Designing a Minibinder Against ZapA

The target is cell division protein ZapA from an Oscillospiraceae bacterium.

Target sequence: MEKNKVKVLINGAEYTLVSAEPAEYVQRVAIRVDRKLSEIKSENPQLTNVMAAMLTAINFSDEYIKLEDSSNNLRKQVAAYAKNESKLSAALDERTLRVKELESQVQELKIELARISGKNTGTGYRK

Starting minibinder: SPDFDFEIYKDSPSPNDDFGSPEDEAFFVAALYLTIAFLRGDGAQIEAALEALRDLIDAYLSR

Here is the predicted structure of the unmutated complex.
């Protein structure tokens, strides 16, 4: 797998991130990390760089957990929708089969009626 | 070191990014790995980053 080397700026220092992801994606990741780190440092100017980085990680952990919960809820909704679609498809198939069965019975009755009508017509003119 | 999907290499030291010790810089980079793993939502990377951080903490406390 081909890997890209992307130079990014985090906390005022230049880092090289090596990843198989596209360079523009890697830049977006670095920008978002740096932005959150800067926010935490501005809100908590007493923090060391290490503690600011740890709080940054905790903030993204919180976001990850919330997104995972939302994703699981969405997965449950999609599963319920798929189950409902499956039930509807099965019901449609059953009704389609019943319609075909009834059409066959109607056709058989039409044939029998034609046979009886032709038979009665033949016997009705004996004469 | 652990096998991460994102590998992070600090280029030359920056005058604006001054750590008090090599241990502090190692912890900062470990925190970056963890941050990126969470941001990407990658469970395997999260576990690897946590293991790396635990190893650093254990090494620091055993000194």
């Amino acid at each position: 797998m081909e890997k890209n080397k992307v130079k990014v700026l985090i906390n005022g220092a230049e880092y090289t991130l090596v990843s198989a992801e596209p360079a523009e994606y890697v830049q977006r990741v670095a920008i978002r990390v740096d932005r959150k780190l800067s926010e935490i440092k501005s809100e908590n100017p007493q923090l060391t760089n290490v503690m600011a980085a740890m709080l940054t990680a905790i903030n993204f952990s919180d976001e990850y957990i919330k997104l995972e919960d939302s994703s699981n809820n969405l997965r449950k909704q999609v599963a319920a929708y798929a189950k409902n679609e499956s039930k509807l498809s099965a019901a449609l198939d059953e009704r389609t089969l019943r319609v075909k069965e009834l059409e066959s019975q109607v056709q058989e009755l039409k044939i029998e009626l034609a046979r009886i009508s032709g038979k009665n017509t033949g016997t009705g003119y004996r004469k | 070191s652990p096998d991460f999907d994102f590998e992070i290499y600090k280029d030359s030291p920056s005058p604006n990014d001054d750590f008090g010790s090599p241990e502090d810089e190692a912890f900062f980079v470990a925190a970056l790995y963890l941050t990126i793993a969470f941001l990407r939502g990658d469970g395997a990377q999260i576990e690897a980053a946590l293991e790396a951080l635990r190893d650093l903490i254990d090494a620091y406390l055993s000194r």

Every structure we look at, and every rise, fall or tie in binding, is a computational estimate rather than a measurement.

Trial 1. We begin with Y9F/D24A/G41A/L53Q, which is predicted to weaken affinity. In the starting binder, strand residue Y9 pairs its backbone with target T16 and rests against V18. D24 in the first helix contacts target V50, loop residue G41 grazes Y64, and L53 in the second helix meets M54. The variant has no reliable pose, so we cannot inspect its contacts or single out a culprit. The start remains our parent sequence, the best design so far.

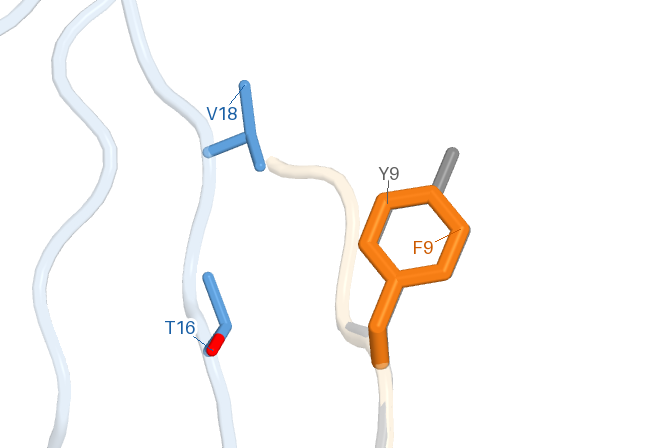
Y9F beside target T16 and V18, with the old side chain in gray, the new one in orange and target residues in blue. Each close-up shows one of several predicted models, with close polar atoms joined by dashes; some don't hold up in repeat predictions, and the text doesn't count them.

Trial 2. The S14G variant makes a far stronger predicted interaction than the parent sequence. In a binder loop, S14 hydrogen-bonds to the backbone of target G12 and contacts A13, whereas glycine only brushes them. Elsewhere, binder D5 gains hydrogen bonds to target S19 and A20, while binder E7 loses its salt bridge to K3. Glycine may let the loop adopt a more comfortable backbone shape. We carry S14G forward.

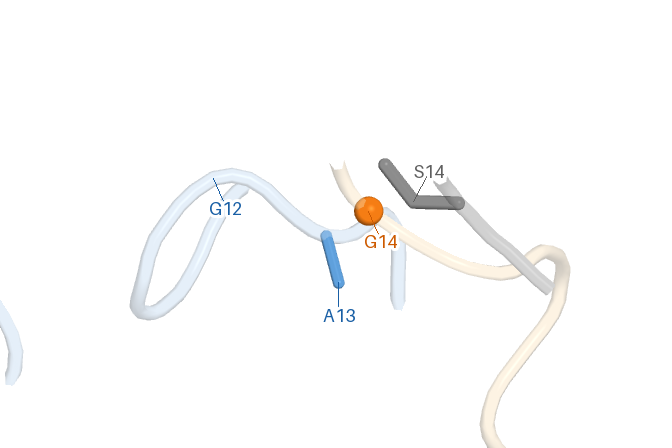
S14G beside target G12 and A13.

Trial 3. N16F is likely a large setback. Binder N16, in the same loop, hydrogen-bonds to the backbone of target N11. Phenylalanine still touches N11, but its ring cannot make that bond, and binder D18 also loses its hold on target N49. This loop seems to rely on small polar side chains.

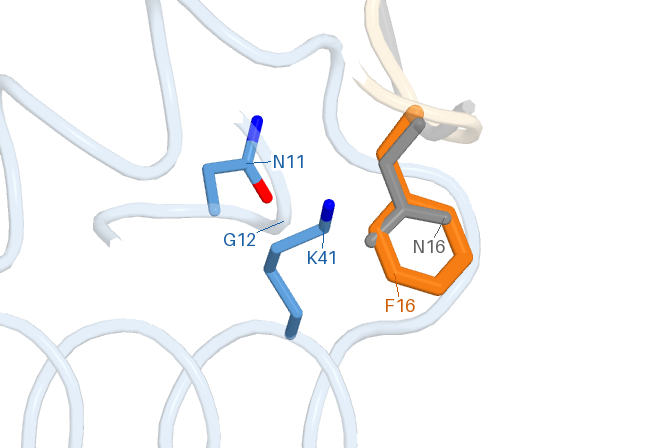
N16F with target N11, G12 and K41.

Trial 4. With D11G in place, computed binding falls sharply. Just past the binder's strand, D11 forms a salt bridge with target K7, hydrogen-bonds to T16, and lies against E14 and Y15. Glycine retains only the backbone bond to E14. The aspartate's interactions apparently outweigh the cost of sitting near the negatively charged E14.

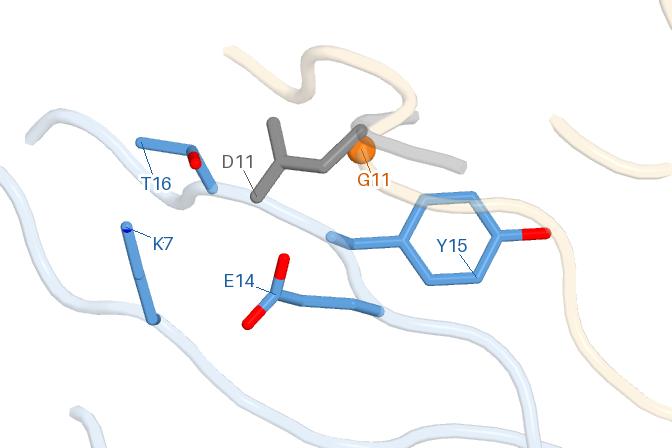
D11G with target K7, E14, Y15 and T16.

Trial 5. The K10P variant shows greatly reduced binding in the model. Both lysine and proline contact target Y15, so that contact tells us little. But proline restricts the backbone and lacks an amide hydrogen, which probably suits this binder strand poorly. Binder D5 also loses its bonds to target S19 and A20.

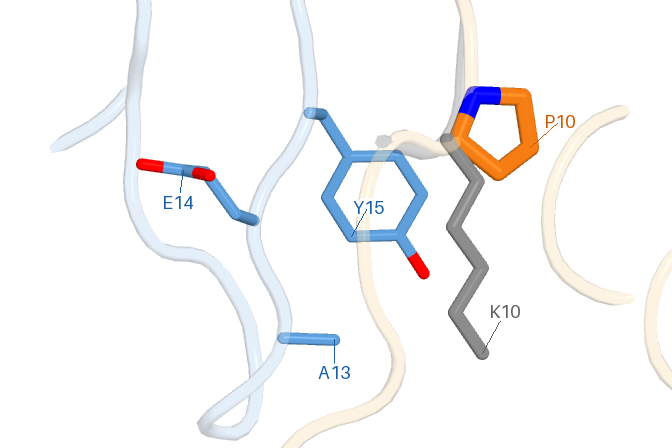
K10P with target A13, E14 and Y15.

Trial 6. With D5E, the binder is predicted to hold the target about as tightly as before. In the binder's opening loop, the longer glutamate gives up the hydrogen bonds to target S19 and A20, while binder E7 regains its salt bridge to K3. Those hydrogen bonds look dispensable, and we keep the parent sequence.

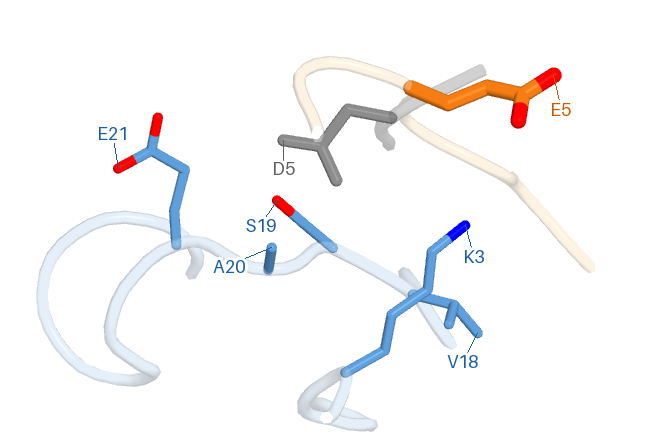
D5E with target K3, V18, S19, A20 and E21.

Trial 7. Next comes L39I, which improves predicted affinity. Near the end of the binder's first helix, both side chains sit against target V29, R32 and F60. Binder R40 picks up target Y25 and the bridge from binder E7 to target K3 returns, while binder D5 loses its hydrogen bonds. Isoleucine, branching closer to the backbone, may fit this largely hydrophobic patch better, though its unchanged partners cannot establish that. L39I joins the parent sequence.

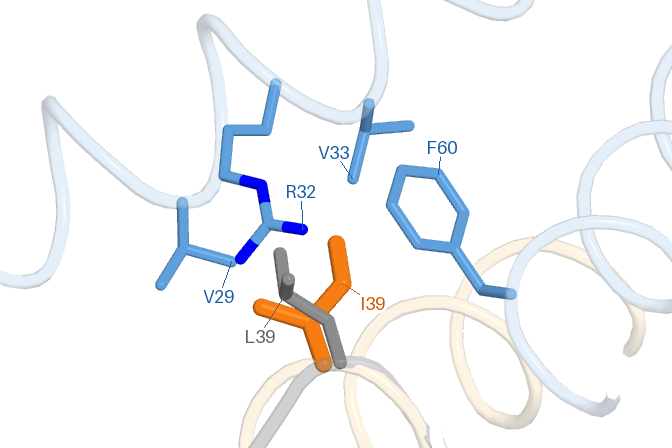
L39I with target V29, R32, V33 and F60.

Trial 8. The F38M variant loses predicted strength against the parent sequence. From the binder's first helix, F38 covers target F60, S61 and Y64. Methionine no longer reaches Y64, and binder loop residues D18 and F19 lose contacts with target N49 and V50. A broad ring plausibly suits the two target aromatics better than a thin, flexible chain.

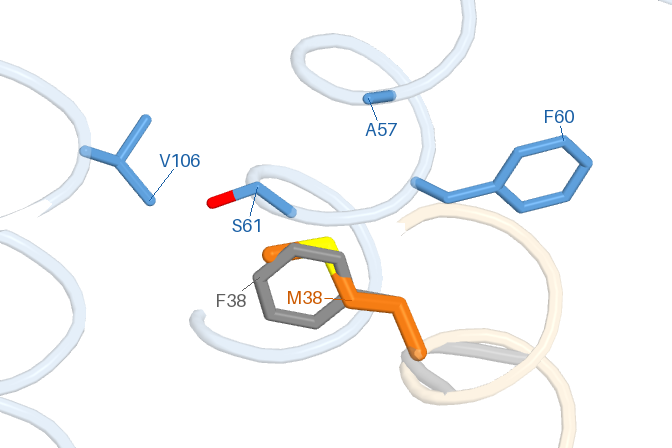
F38M with target A57, F60, S61 and V106, the old binder laid onto the new pose.

Trial 9. D5Y/F6Y/N16M/I39M is likely a major setback. In the parent sequence, D5 hardly engages the target, F6 nestles against target L17, S19 and V26, N16 bonds to target N11, and I39 occupies the patch around target V29. No trustworthy pose emerges for the variant. Methionine cannot reproduce asparagine's side-chain hydrogen bond, but we cannot apportion the loss among these replacements.

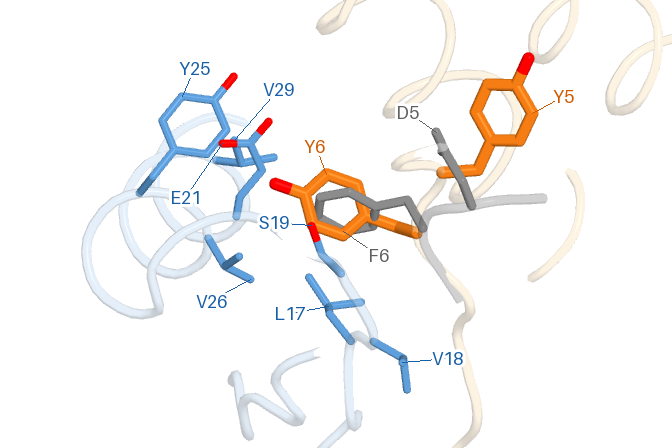
F6Y and D5Y with target L17, V18, S19, E21, Y25, V26 and V29.

Trial 10. With D5A/V29I/F38L/A49K in place, predicted binding falls. Binder A5 remains peripheral, I29 in the first helix gains target Y15, and position 49 in the second helix has no lasting target contact before or after. L38 keeps the phenylalanine's partners and adds target A57, yet binder D18 lets go of target N49. Notice that touching more residues need not help. Losing the ring at 38 may matter again, but it is not isolated here.

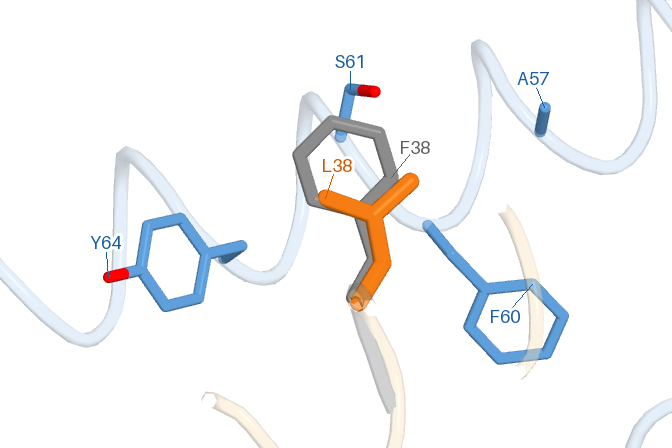
F38L with target A57, F60, S61 and Y64.

Trial 11. The D17Q variant shows much weaker computed binding. Binder D17 only skims target A13 and N49, and glutamine skims A13 alone, which hardly explains the drop. Its neighbours D18 and F19, however, lose contacts with target N49 and V50. The aspartate may help shape the loop that presents them.

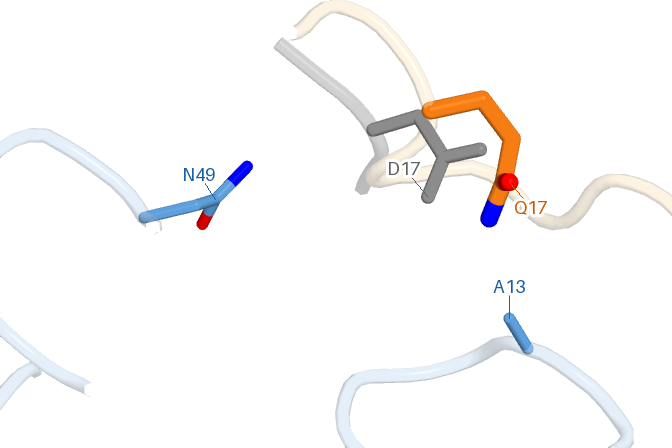
D17Q beside target A13 and N49.

Trial 12. With F6L, the binder appears in the model to bind less tightly. Just before the binder's strand, F6 rests on target L17, S19 and V26. Leucine makes only glancing contacts and misses V26. It is hydrophobic too, but presumably too small to fill this site.

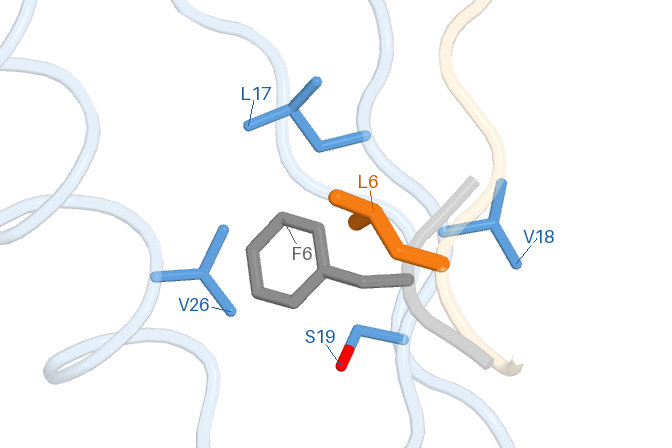
F6L with target L17, V18, S19 and V26.

Trial 13. L32V greatly weakens predicted affinity. From the middle of the binder's first helix, L32 reaches target I10 and Y15. The shorter valine reaches only I10, and binder F27 loses target M54. Leucine's length seems necessary to pack this helix against the target's strands.

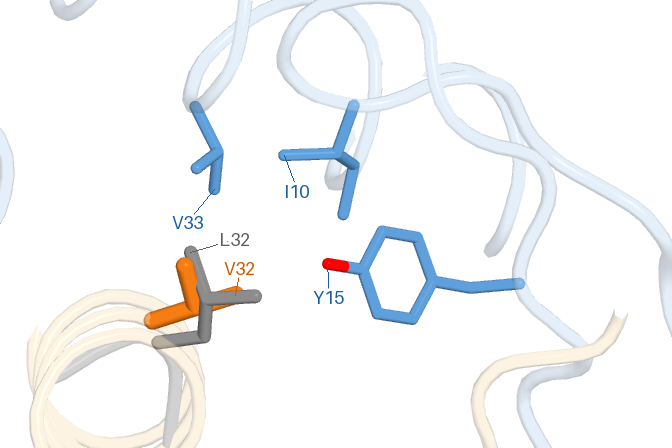
L32V with target I10, Y15 and V33.

Trial 14. The D5T/F6I/N16K/D18Q variant makes a far weaker predicted interaction than the parent sequence. Binder position 5 stays marginal, I6 retains only target L17, and K16 makes no persistent target contact. Q18 bonds to the backbone of target N11 and keeps a backbone link to N49, but loses the aspartate's fuller grip there. Both loops give up contacts, so either could contribute.

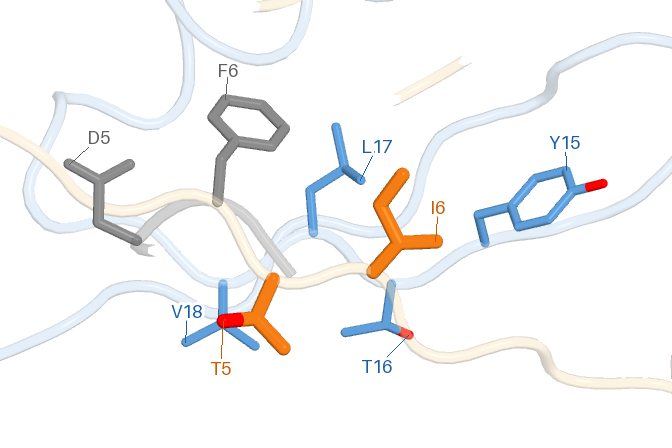
F6I and D5T with target Y15, T16, L17 and V18, the old binder laid onto the new pose.

Trial 15. D5A/F27I/A30G/T35I is likely an improvement. Binder A5 makes a backbone hydrogen bond to target S19. In the first helix, I27 largely gives up the phenylalanine's contacts with target V50 and M54, and position 30 stays clear of the target. I35 sacrifices threonine's hydrogen bond to the backbone of target A57, but adds T56 to its contacts with V33, A57 and F60. Binder F6 also gains target E21, Y25 and V29. A larger nonpolar residue at 35 makes chemical sense, though no replacement can claim the credit alone. All four enter the parent sequence.

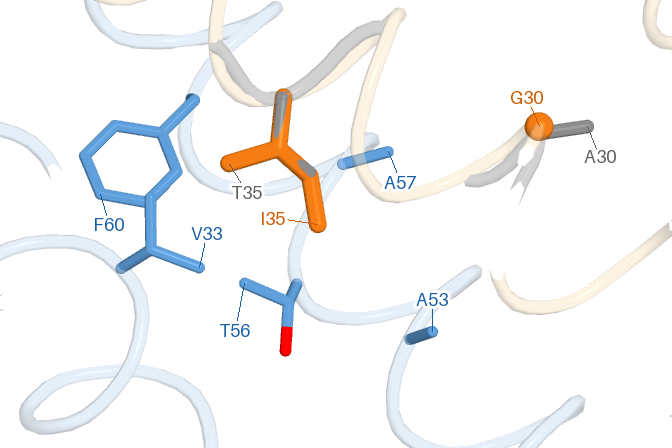
T35I and A30G with target V33, A53, T56, A57 and F60.

Trial 16. With D18G in place, modelled binding falls. Binder D18 lies against target T48 and N49 and hydrogen-bonds to both the side chain and backbone of N49. Glycine keeps just a backbone bond, and binder N16 loses target N11 and N49. The aspartate seems to anchor the surrounding loop.

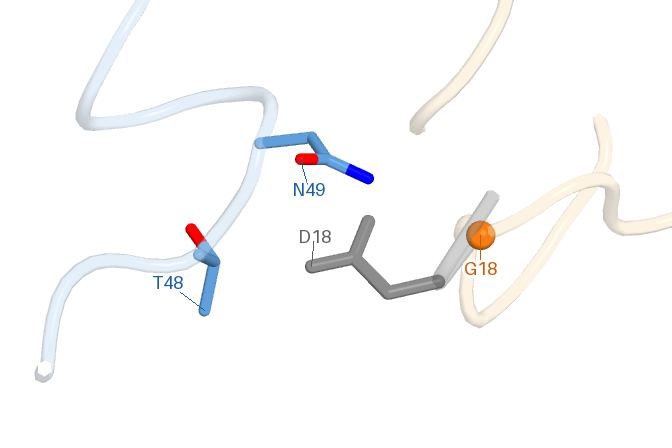
D18G beside target T48 and N49.

Trial 17. The G14P/D18G/F19D/I39P variant shows sharply reduced predicted binding, with no dependable pose. It stiffens the binder loop at 14, removes the side chain that holds target N49, puts a charge where F19 meets target V50, and places proline in the helix opposite target F60. Any of these could be disruptive.

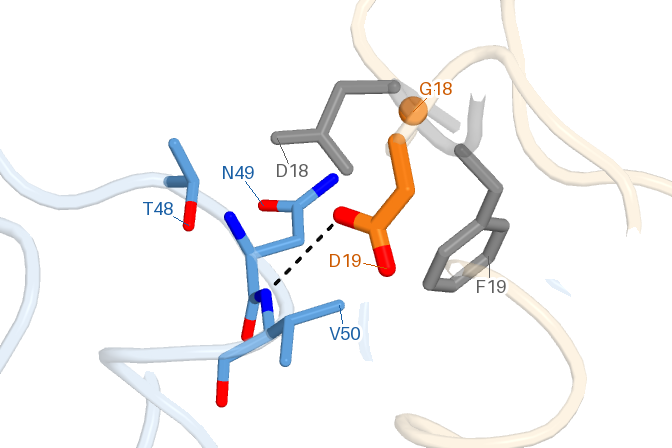
F19D and D18G with target T48, N49 and V50.

Our best design is therefore the one from trial 15, carrying D5A/S14G/F27I/A30G/T35I/L39I. It has a confidently modelled interface and is predicted to bind far better than the start.

Final minibinder: SPDFAFEIYKDSPGPNDDFGSPEDEAIFVGALYLIIAFIRGDGAQIEAALEALRDLIDAYLSR

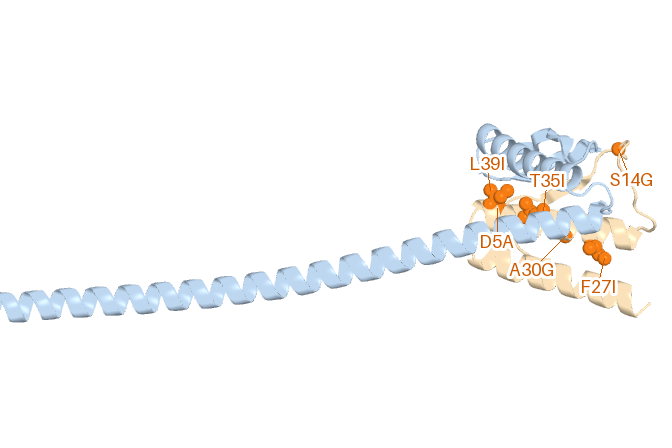
The final complex, with the target in pale blue, the binder in pale orange and side chains that differ from the start as orange spheres.

So what does ZapA want? The predictions favor a binder strand that pairs with target E14, T16 and V18, flanked by a large aromatic at binder position 6 and an aspartate at 11 facing target K7. They favor a binder loop with glycine at 14 and short polar residues at 16, 17 and 18, holding target N11 and N49. Along the binder's first helix, they favor hydrophobic coverage: leucine at 32 for target I10 and Y15, phenylalanine at 38 for F60 and Y64, and isoleucine at 39 for V29 and F60. Isoleucine at 35 also fits, though it was never tested alone, and binder position 5 looks tolerant. The predictions argue against shrinking the side chains at 6 or 32, removing the ring at 38, putting proline in the strand, or disturbing the polar residues at 11 and 16 to 18.